Researcher: What surface does the binder cover on this target, the yippee-like protein from Dimargaritaceae?

Modeller: A patch of beta strands and neighboring loops, with aromatic, aliphatic and charged side chains. Every structure and outcome here is computed, and nothing is measured.

Researcher: The target sequence is: MGMKHKVYMDPKAVYSCSHCETHFTVQSELVSKNFTGRHGAAYLFHTVANVYDGKPCERTMLTGDHIVCDLYCMGCMHIVGWKYIKAFTKTEKYKENKSILEISILNRPRK

The starting binder, a nanobody, is: QVQLVETGGGLVQPGGSLRLSCAASGFTFSDNQMGWARQVPGKGLEWVSYIKTDGSAKYQDSVKGRFTISRDNAKSTVYLQMNSLKPEDTAVYYCATPNYSYDTKRRGLSWGQGTQVTVSS

Here is the predicted structure of the unmutated complex.
Amino acid sequence: MGMKHKVYMDPKAVYSCSHCETHFTVQSELVSKNFTGRHGAAYLFHTVANVYDGKPCERTMLTGDHIVCDLYCMGCMHIVGWKYIKAFTKTEKYKENKSILEISILNRPRK
Amino acid sequence: QVQLVETGGGLVQPGGSLRLSCAASGFTFSDNQMGWARQVPGKGLEWVSYIKTDGSAKYQDSVKGRFTISRDNAKSTVYLQMNSLKPEDTAVYYCATPNYSYDTKRRGLSWGQGTQVTVSS
């Protein structure tokens, strides 16, 4: 099984890698801007494409324990965020199967 | 089934050199990019370097100029030559290649079991 092709997205709506411009997701996938990553502000999205999933691991967060996997950019292999696999706290389950992208590594959509 | 086996780790003094090897099987090696990542104690994995099928290579800034990734398609092996080693290079080094992840049911990375590199006087 070979490596999948990168997904193309409309540039006016796209969030992309600031290092290599790989397209990750679009404005319509945005769930919340009220997150914090390792290096500042982070956004939660329904889906993120053109990444490799890292190994799932348990991570302790301010909102409780979660199982997450880091997301690696397919173009440059930098870690760009994480995907929530499981939230152990009932009020946090809305995060499951959604992905965080860290703003410090994003080019945001054009106006 | 993808198998990746790292060798060549060990204990070395600062300024020393090591050459890591990763023997790969279970996929068409020449059709896949290969990479190295490392896990520093108490931290998550971080990428170190990768090499594409055309031989072009990329490096994390902290290792650029000191590490060289290479591949030998005839031997299905990827190498990491590590020169001018520093204590902060101490980590378990993993070989990786893109592959379907049954754990996440998405595109992921297949990893080897890793090889310990320790840089200490």

Numbering runs sequentially along each chain, with no antibody scheme, and all changes are in the binder. What does p.Arg107Trp in CDR3 do?

Modeller: It is predicted to boost binding greatly, and this design becomes the reference. The starting nanobody has no reliable placement on the target. Now Trp107 packs against target Tyr52 and Met74, and its backbone hydrogen-bonds to that of target Asp53. The broad indole ring probably suits those aromatic and sulfur-containing neighbors better than a flexible, charged arginine.

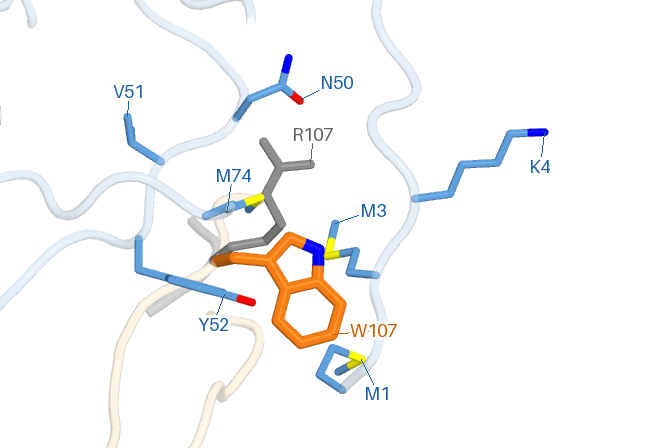
The p.Arg107Trp change near target Tyr52 and Met74, with the old side chain gray, the new one orange and target residues blue. The close-ups each come from a single predicted structure, whose polar contacts are dashed; a bond that most other predictions lack is treated as absent in the text.

Researcher: What about p.Gln33Phe in CDR1?

Modeller: Computed binding is essentially unchanged, so the reference stays. Gln33 only grazes target Tyr52, whereas Phe33 packs against it and target Gly2. The extra contact brings no evident benefit.

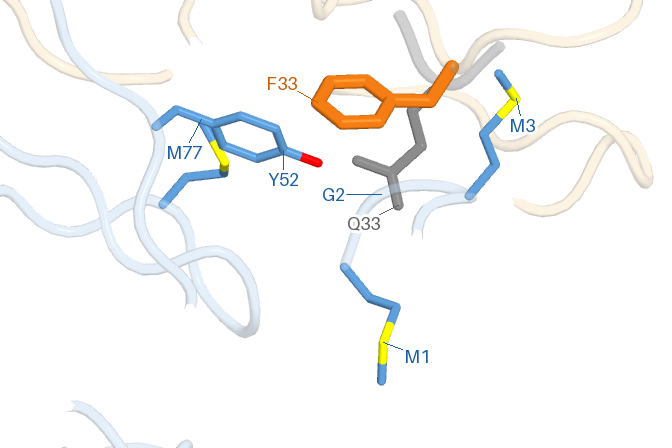
The p.Gln33Phe change with target Gly2, Tyr52 and Met77.

Researcher: And p.Leu109Tyr in CDR3?

Modeller: That is predicted to destabilize the complex severely, and it is dropped. Leu109 nestles against target Tyr52, Tyr72 and Met77, with a backbone hydrogen bond to target Asp53. With tyrosine, no dependable binding pose emerges. A longer, rigid ring with a hydroxyl may not fit the space leucine fills.

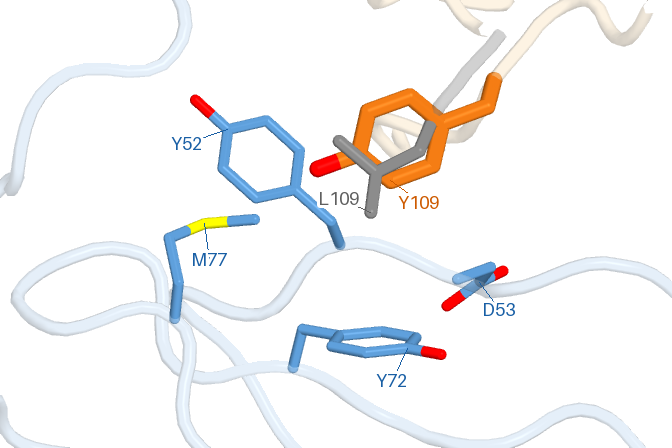
The p.Leu109Tyr change with target Tyr52, Asp53, Tyr72 and Met77.

Researcher: How does p.Gly108Tyr, in the same loop, fare?

Modeller: Computed binding goes up, making this the reference, with Trp107 and Tyr108. Glycine only brushes target Tyr52 and Asp53, while tyrosine packs against Asp53. A side chain here may add useful surface or restrain the loop. The gain comes even though binder Leu109 loses its contact with target Met77.

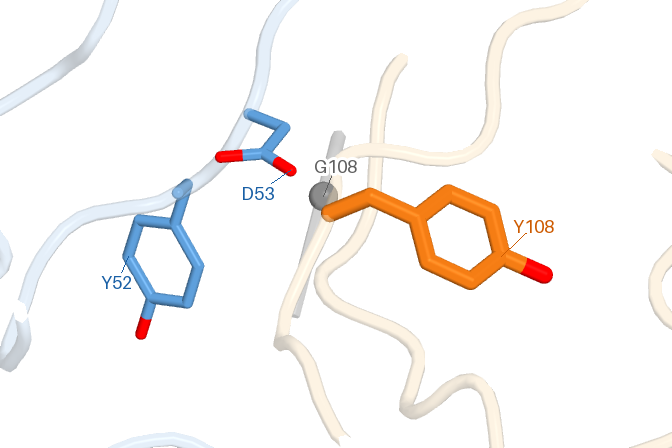
The p.Gly108Tyr change beside target Tyr52 and Asp53.

Researcher: What happens with p.Arg106Ser, also in CDR3?

Modeller: It is computed to be highly unfavorable, so arginine stays. Arg106 forms a salt bridge with target Asp53 and a hydrogen bond to the backbone of target Val48, although it lies near the like charge of target Lys83. Serine makes only glancing contact with Asp53 and Lys83. Losing arginine's reach and polar bonds apparently costs much more than any relief from repulsion.

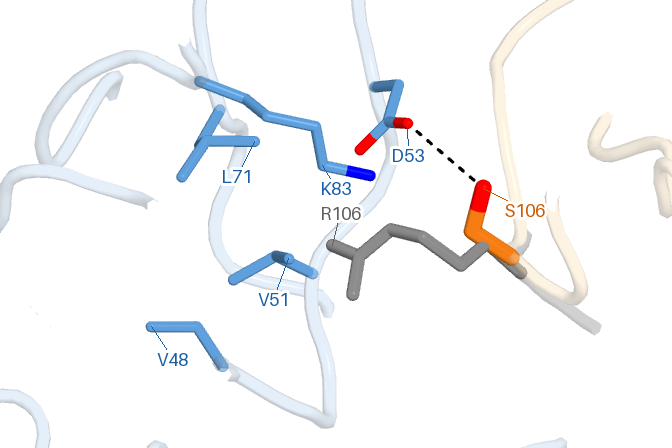
The p.Arg106Ser change with target Val48, Asp53 and Lys83.

Researcher: Suppose p.Tyr50Met in CDR2 comes together with p.Trp107Ser and p.Tyr108Arg.

Modeller: Computed binding goes down steeply, and the reference is kept. In the reference, Tyr50 rests on target Met77, Trp107 on target Tyr52 and Met74, and Tyr108 on target Asp53. The variant has no trustworthy pose. Losing the indole is a plausible cause, but the three changes cannot be separated.

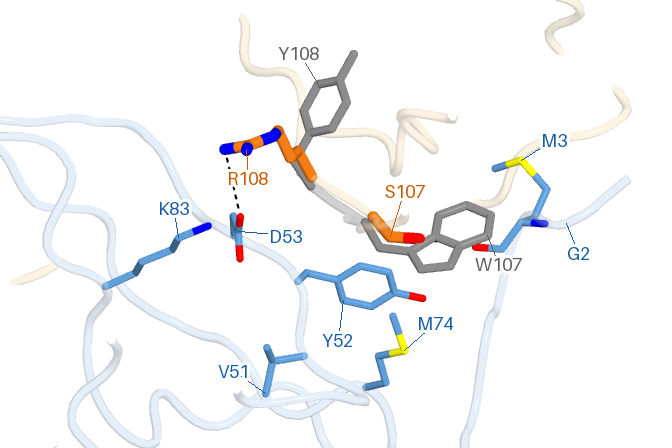
The p.Trp107Ser and p.Tyr108Arg changes with target Tyr52, Asp53 and Met74.

Researcher: What does p.Gln33Phe do now that Tyr108 is present?

Modeller: It is again computed to be neutral and is not adopted. Gln33 here skims target Met3. Phe33 packs against target Tyr52 and Met77, and binder Leu109 regains Met77. The contacts look richer and don't explain the flat result.

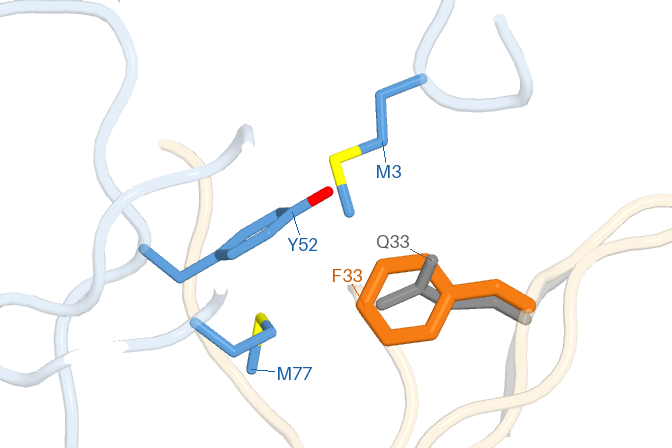
The p.Gln33Phe change with target Met3, Tyr52 and Met77.

Researcher: And p.Tyr50His?

Modeller: Predicted binding holds about level, leaving the reference as it is. The smaller histidine ring keeps only a light touch on target Met77, where tyrosine packs, while binder Trp107 picks up target Met3. The two shifts may offset each other.

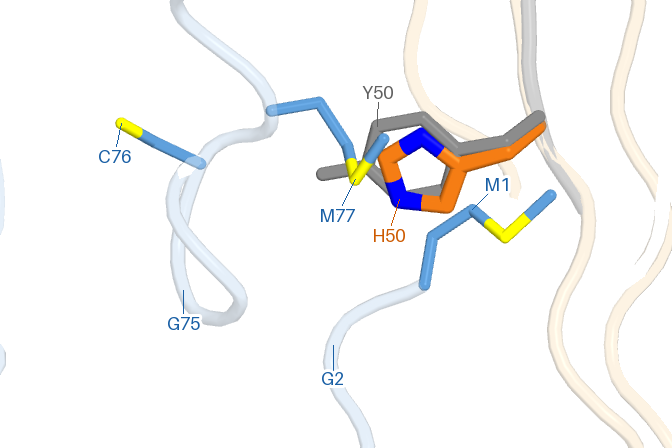
The p.Tyr50His change near target Gly75, Cys76 and Met77.

Researcher: How does p.Tyr50Ile compare with the reference?

Modeller: It is predicted to diminish binding and is set aside. Isoleucine also gives up most of tyrosine's contact with target Met77, so that loss alone doesn't explain why it differs from histidine. A flat ring may suit this spot better than a branched chain, and Trp107 gains no contact this time.

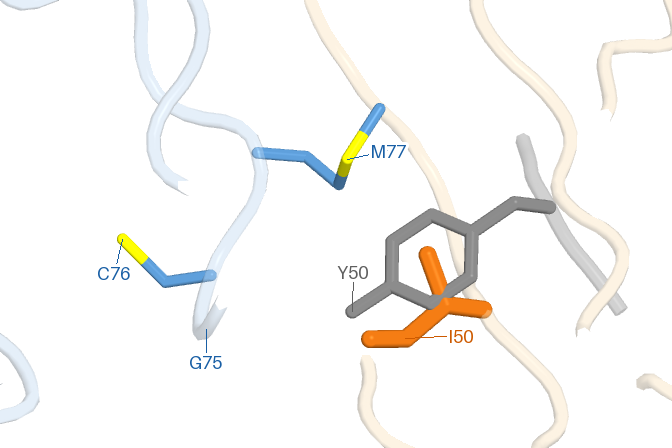
The p.Tyr50Ile change near target Gly75, Cys76 and Met77.

Researcher: What is the outcome of p.Leu109Met?

Modeller: Computed binding goes down sharply, so leucine remains. Methionine preserves the packing on target Tyr52 and the backbone bond to target Asp53, but loses target Tyr72. Since tyrosine also fares badly here, the position seems to need leucine's shape as well as a nonpolar surface.

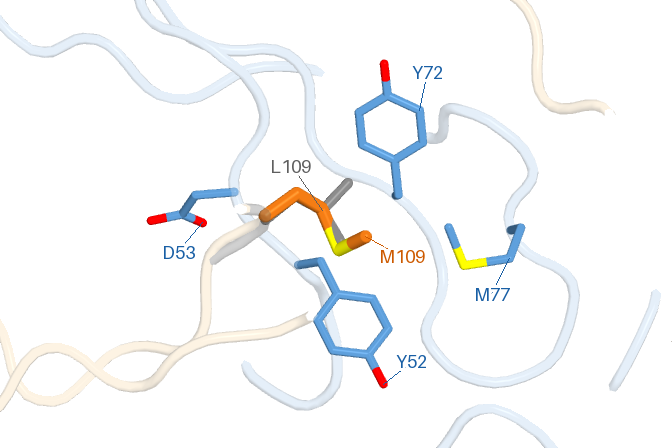
The p.Leu109Met change with target Tyr52, Asp53 and Tyr72.

Researcher: Take p.Tyr50Leu, p.Arg106Met and p.Tyr108Ile together.

Modeller: The set is computed to be very unfavorable and is not kept. The binder no longer settles convincingly on the target. The changes remove the rings that rest on target Met77 and Asp53, along with the arginine that bonds to target Asp53 and Val48. Methionine cannot form a salt bridge, which fits the serine result, though any of the three could contribute.

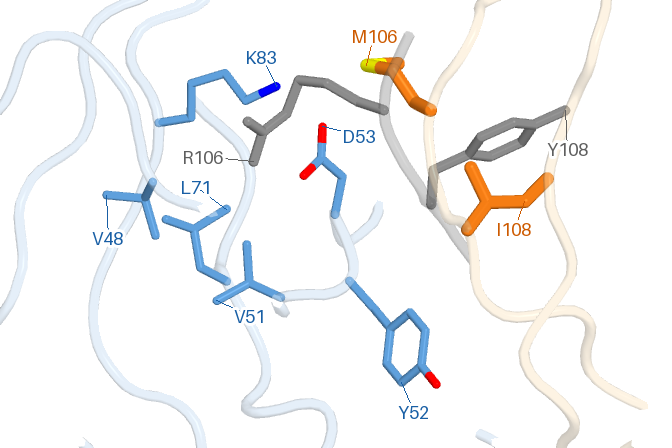
The p.Arg106Met and p.Tyr108Ile changes with target Val48, Asp53 and Lys83.

Researcher: What about combining p.Gln33Phe, p.Tyr50His and p.Tyr108Gln?

Modeller: Together they are predicted to stabilize the complex, and all three join Trp107 in the new reference. Phe33 trades glutamine's faint contact with target Met3 for packing on target Tyr52 and Met77. His50 eases away from Met77, and Gln108 packs on target Asp53 as tyrosine does. Elsewhere in the binder, framework Trp47 gains target Tyr72 and Leu109 recovers Met77. The first two changes are neutral singly and the third is never tested alone, so the credit belongs to the combination.

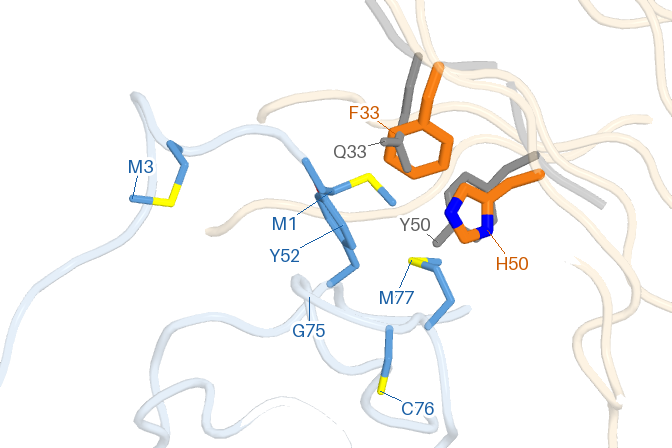
The p.Gln33Phe and p.Tyr50His changes with target Met3, Tyr52 and Met77.

Researcher: How does p.Leu109Ile do against that reference?

Modeller: It is predicted to diminish binding greatly and is discarded. Isoleucine retains target Tyr52, Met77 and the backbone bond to target Asp53, but both it and binder Trp47 lose target Tyr72. Merely moving the branch point appears to spoil the fit, and as with methionine, Tyr72 is the contact that goes.

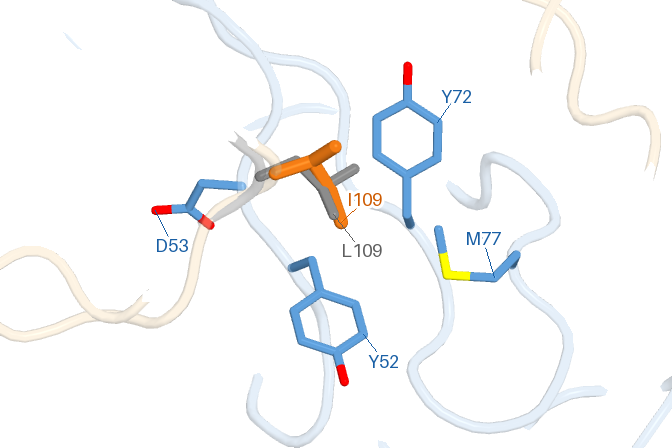
The p.Leu109Ile change with target Tyr52, Tyr72 and Met77.

Researcher: Consider p.Lys52Leu in CDR2 with p.Pro98Trp and p.Arg106Phe in CDR3.

Modeller: These are predicted to destabilize the complex heavily, so the reference stands. In it, binder Lys52 has no consistent target contact, Pro98 packs on target Tyr52, and Arg106 pairs with target Asp53. The variant's placement is unreliable. Phenylalanine cannot supply arginine's polar bonds, and tryptophan may crowd proline's space, but neither effect is isolated.

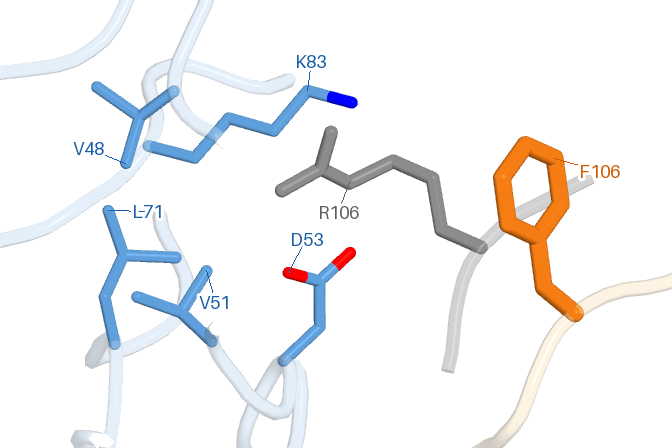
The p.Arg106Phe change, with the variant laid onto the earlier design's pose, near target Val48, Asp53 and Lys83.

Researcher: And p.Lys58Asn in CDR2 with p.Pro98Gly and p.Ser101Asn in CDR3?

Modeller: Computed binding hardly moves, and none of them is carried forward. Binder positions 58 and 101 make no lasting target contact before or after. Gly98 loses most of proline's packing on target Tyr52, while binder Arg106 gains packing on target Lys83. Proline's contact seems dispensable, at least in this combination.

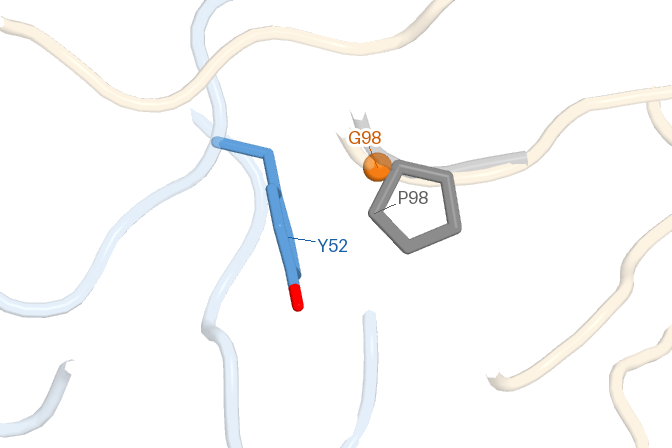
The p.Pro98Gly change beside target Tyr52.

Researcher: What does p.Ser101Asn do by itself?

Modeller: It is predicted to leave binding much the same, so the reference is retained. Neither serine nor asparagine steadily touches the target, which probably explains the indifference.

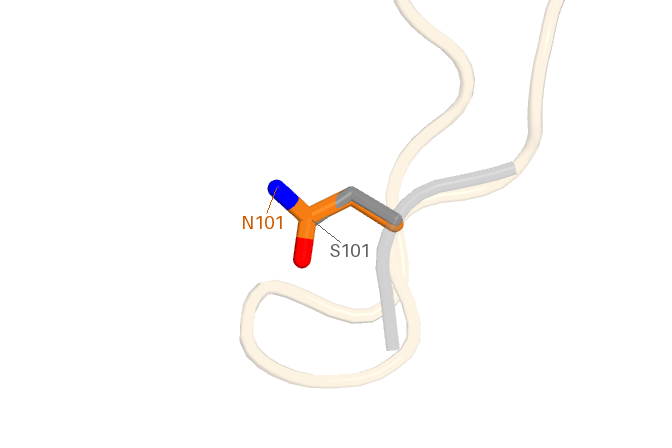
The p.Ser101Asn change, with no target residue close enough to be drawn.

Researcher: What about p.Trp107Arg?

Modeller: The reversion is computed to be strongly unfavorable, and tryptophan stays. Arginine still lies against target Tyr52 and Met74 and keeps the backbone bond to target Asp53. It loses target His5, which Trp107 reaches in this reference, and binder Leu109 loses target Met77. A slender charged chain evidently replaces the indole poorly, even with many of the same neighbors.

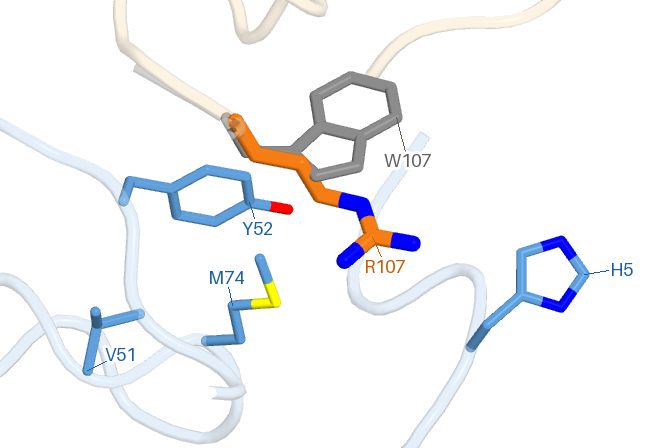
The p.Trp107Arg change with target His5, Tyr52 and Met74.

Researcher: Which design is best overall?

Modeller: The reference carrying p.Gln33Phe, p.Tyr50His, p.Arg107Trp and p.Gly108Gln relative to the start. Its computed binding is far above the starting nanobody's, though the predicted interface is only moderately confident.

Its sequence is: QVQLVETGGGLVQPGGSLRLSCAASGFTFSDNFMGWARQVPGKGLEWVSHIKTDGSAKYQDSVKGRFTISRDNAKSTVYLQMNSLKPEDTAVYYCATPNYSYDTKRWQLSWGQGTQVTVSS

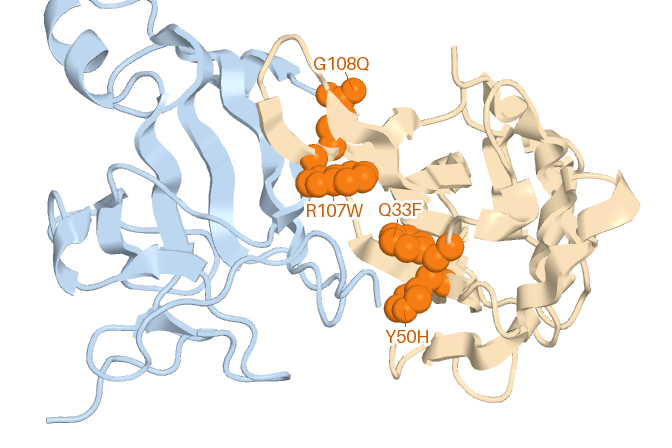
The whole final complex, with the target pale blue, the binder pale orange and side chains that differ from the start as orange spheres.

Researcher: So what does this target want from a binder?

Modeller: The predictions favor a CDR3 stretch, positions 106 to 109, that runs along the strand bearing target Tyr52 and Asp53, with backbone hydrogen bonds from 107 and 109. They favor arginine at 106, reaching target Asp53 and Val48, and tryptophan at 107, covering target His5, Tyr52 and Met74. At 108, a side chain resting on Asp53 is preferred to glycine: tyrosine, or glutamine alongside Phe33 and His50. At 109, they favor leucine, fitted against target Tyr52, Tyr72 and Met77.

Around that core, binder Phe33, Trp47, Pro98 and Trp111 add packing on the same tyrosines and Met77, while position 101 tolerates serine or asparagine. The predictions argue against isoleucine at 50, removing the arginine at 106 or the indole at 107, and replacing Leu109, even with something as similar as isoleucine or methionine.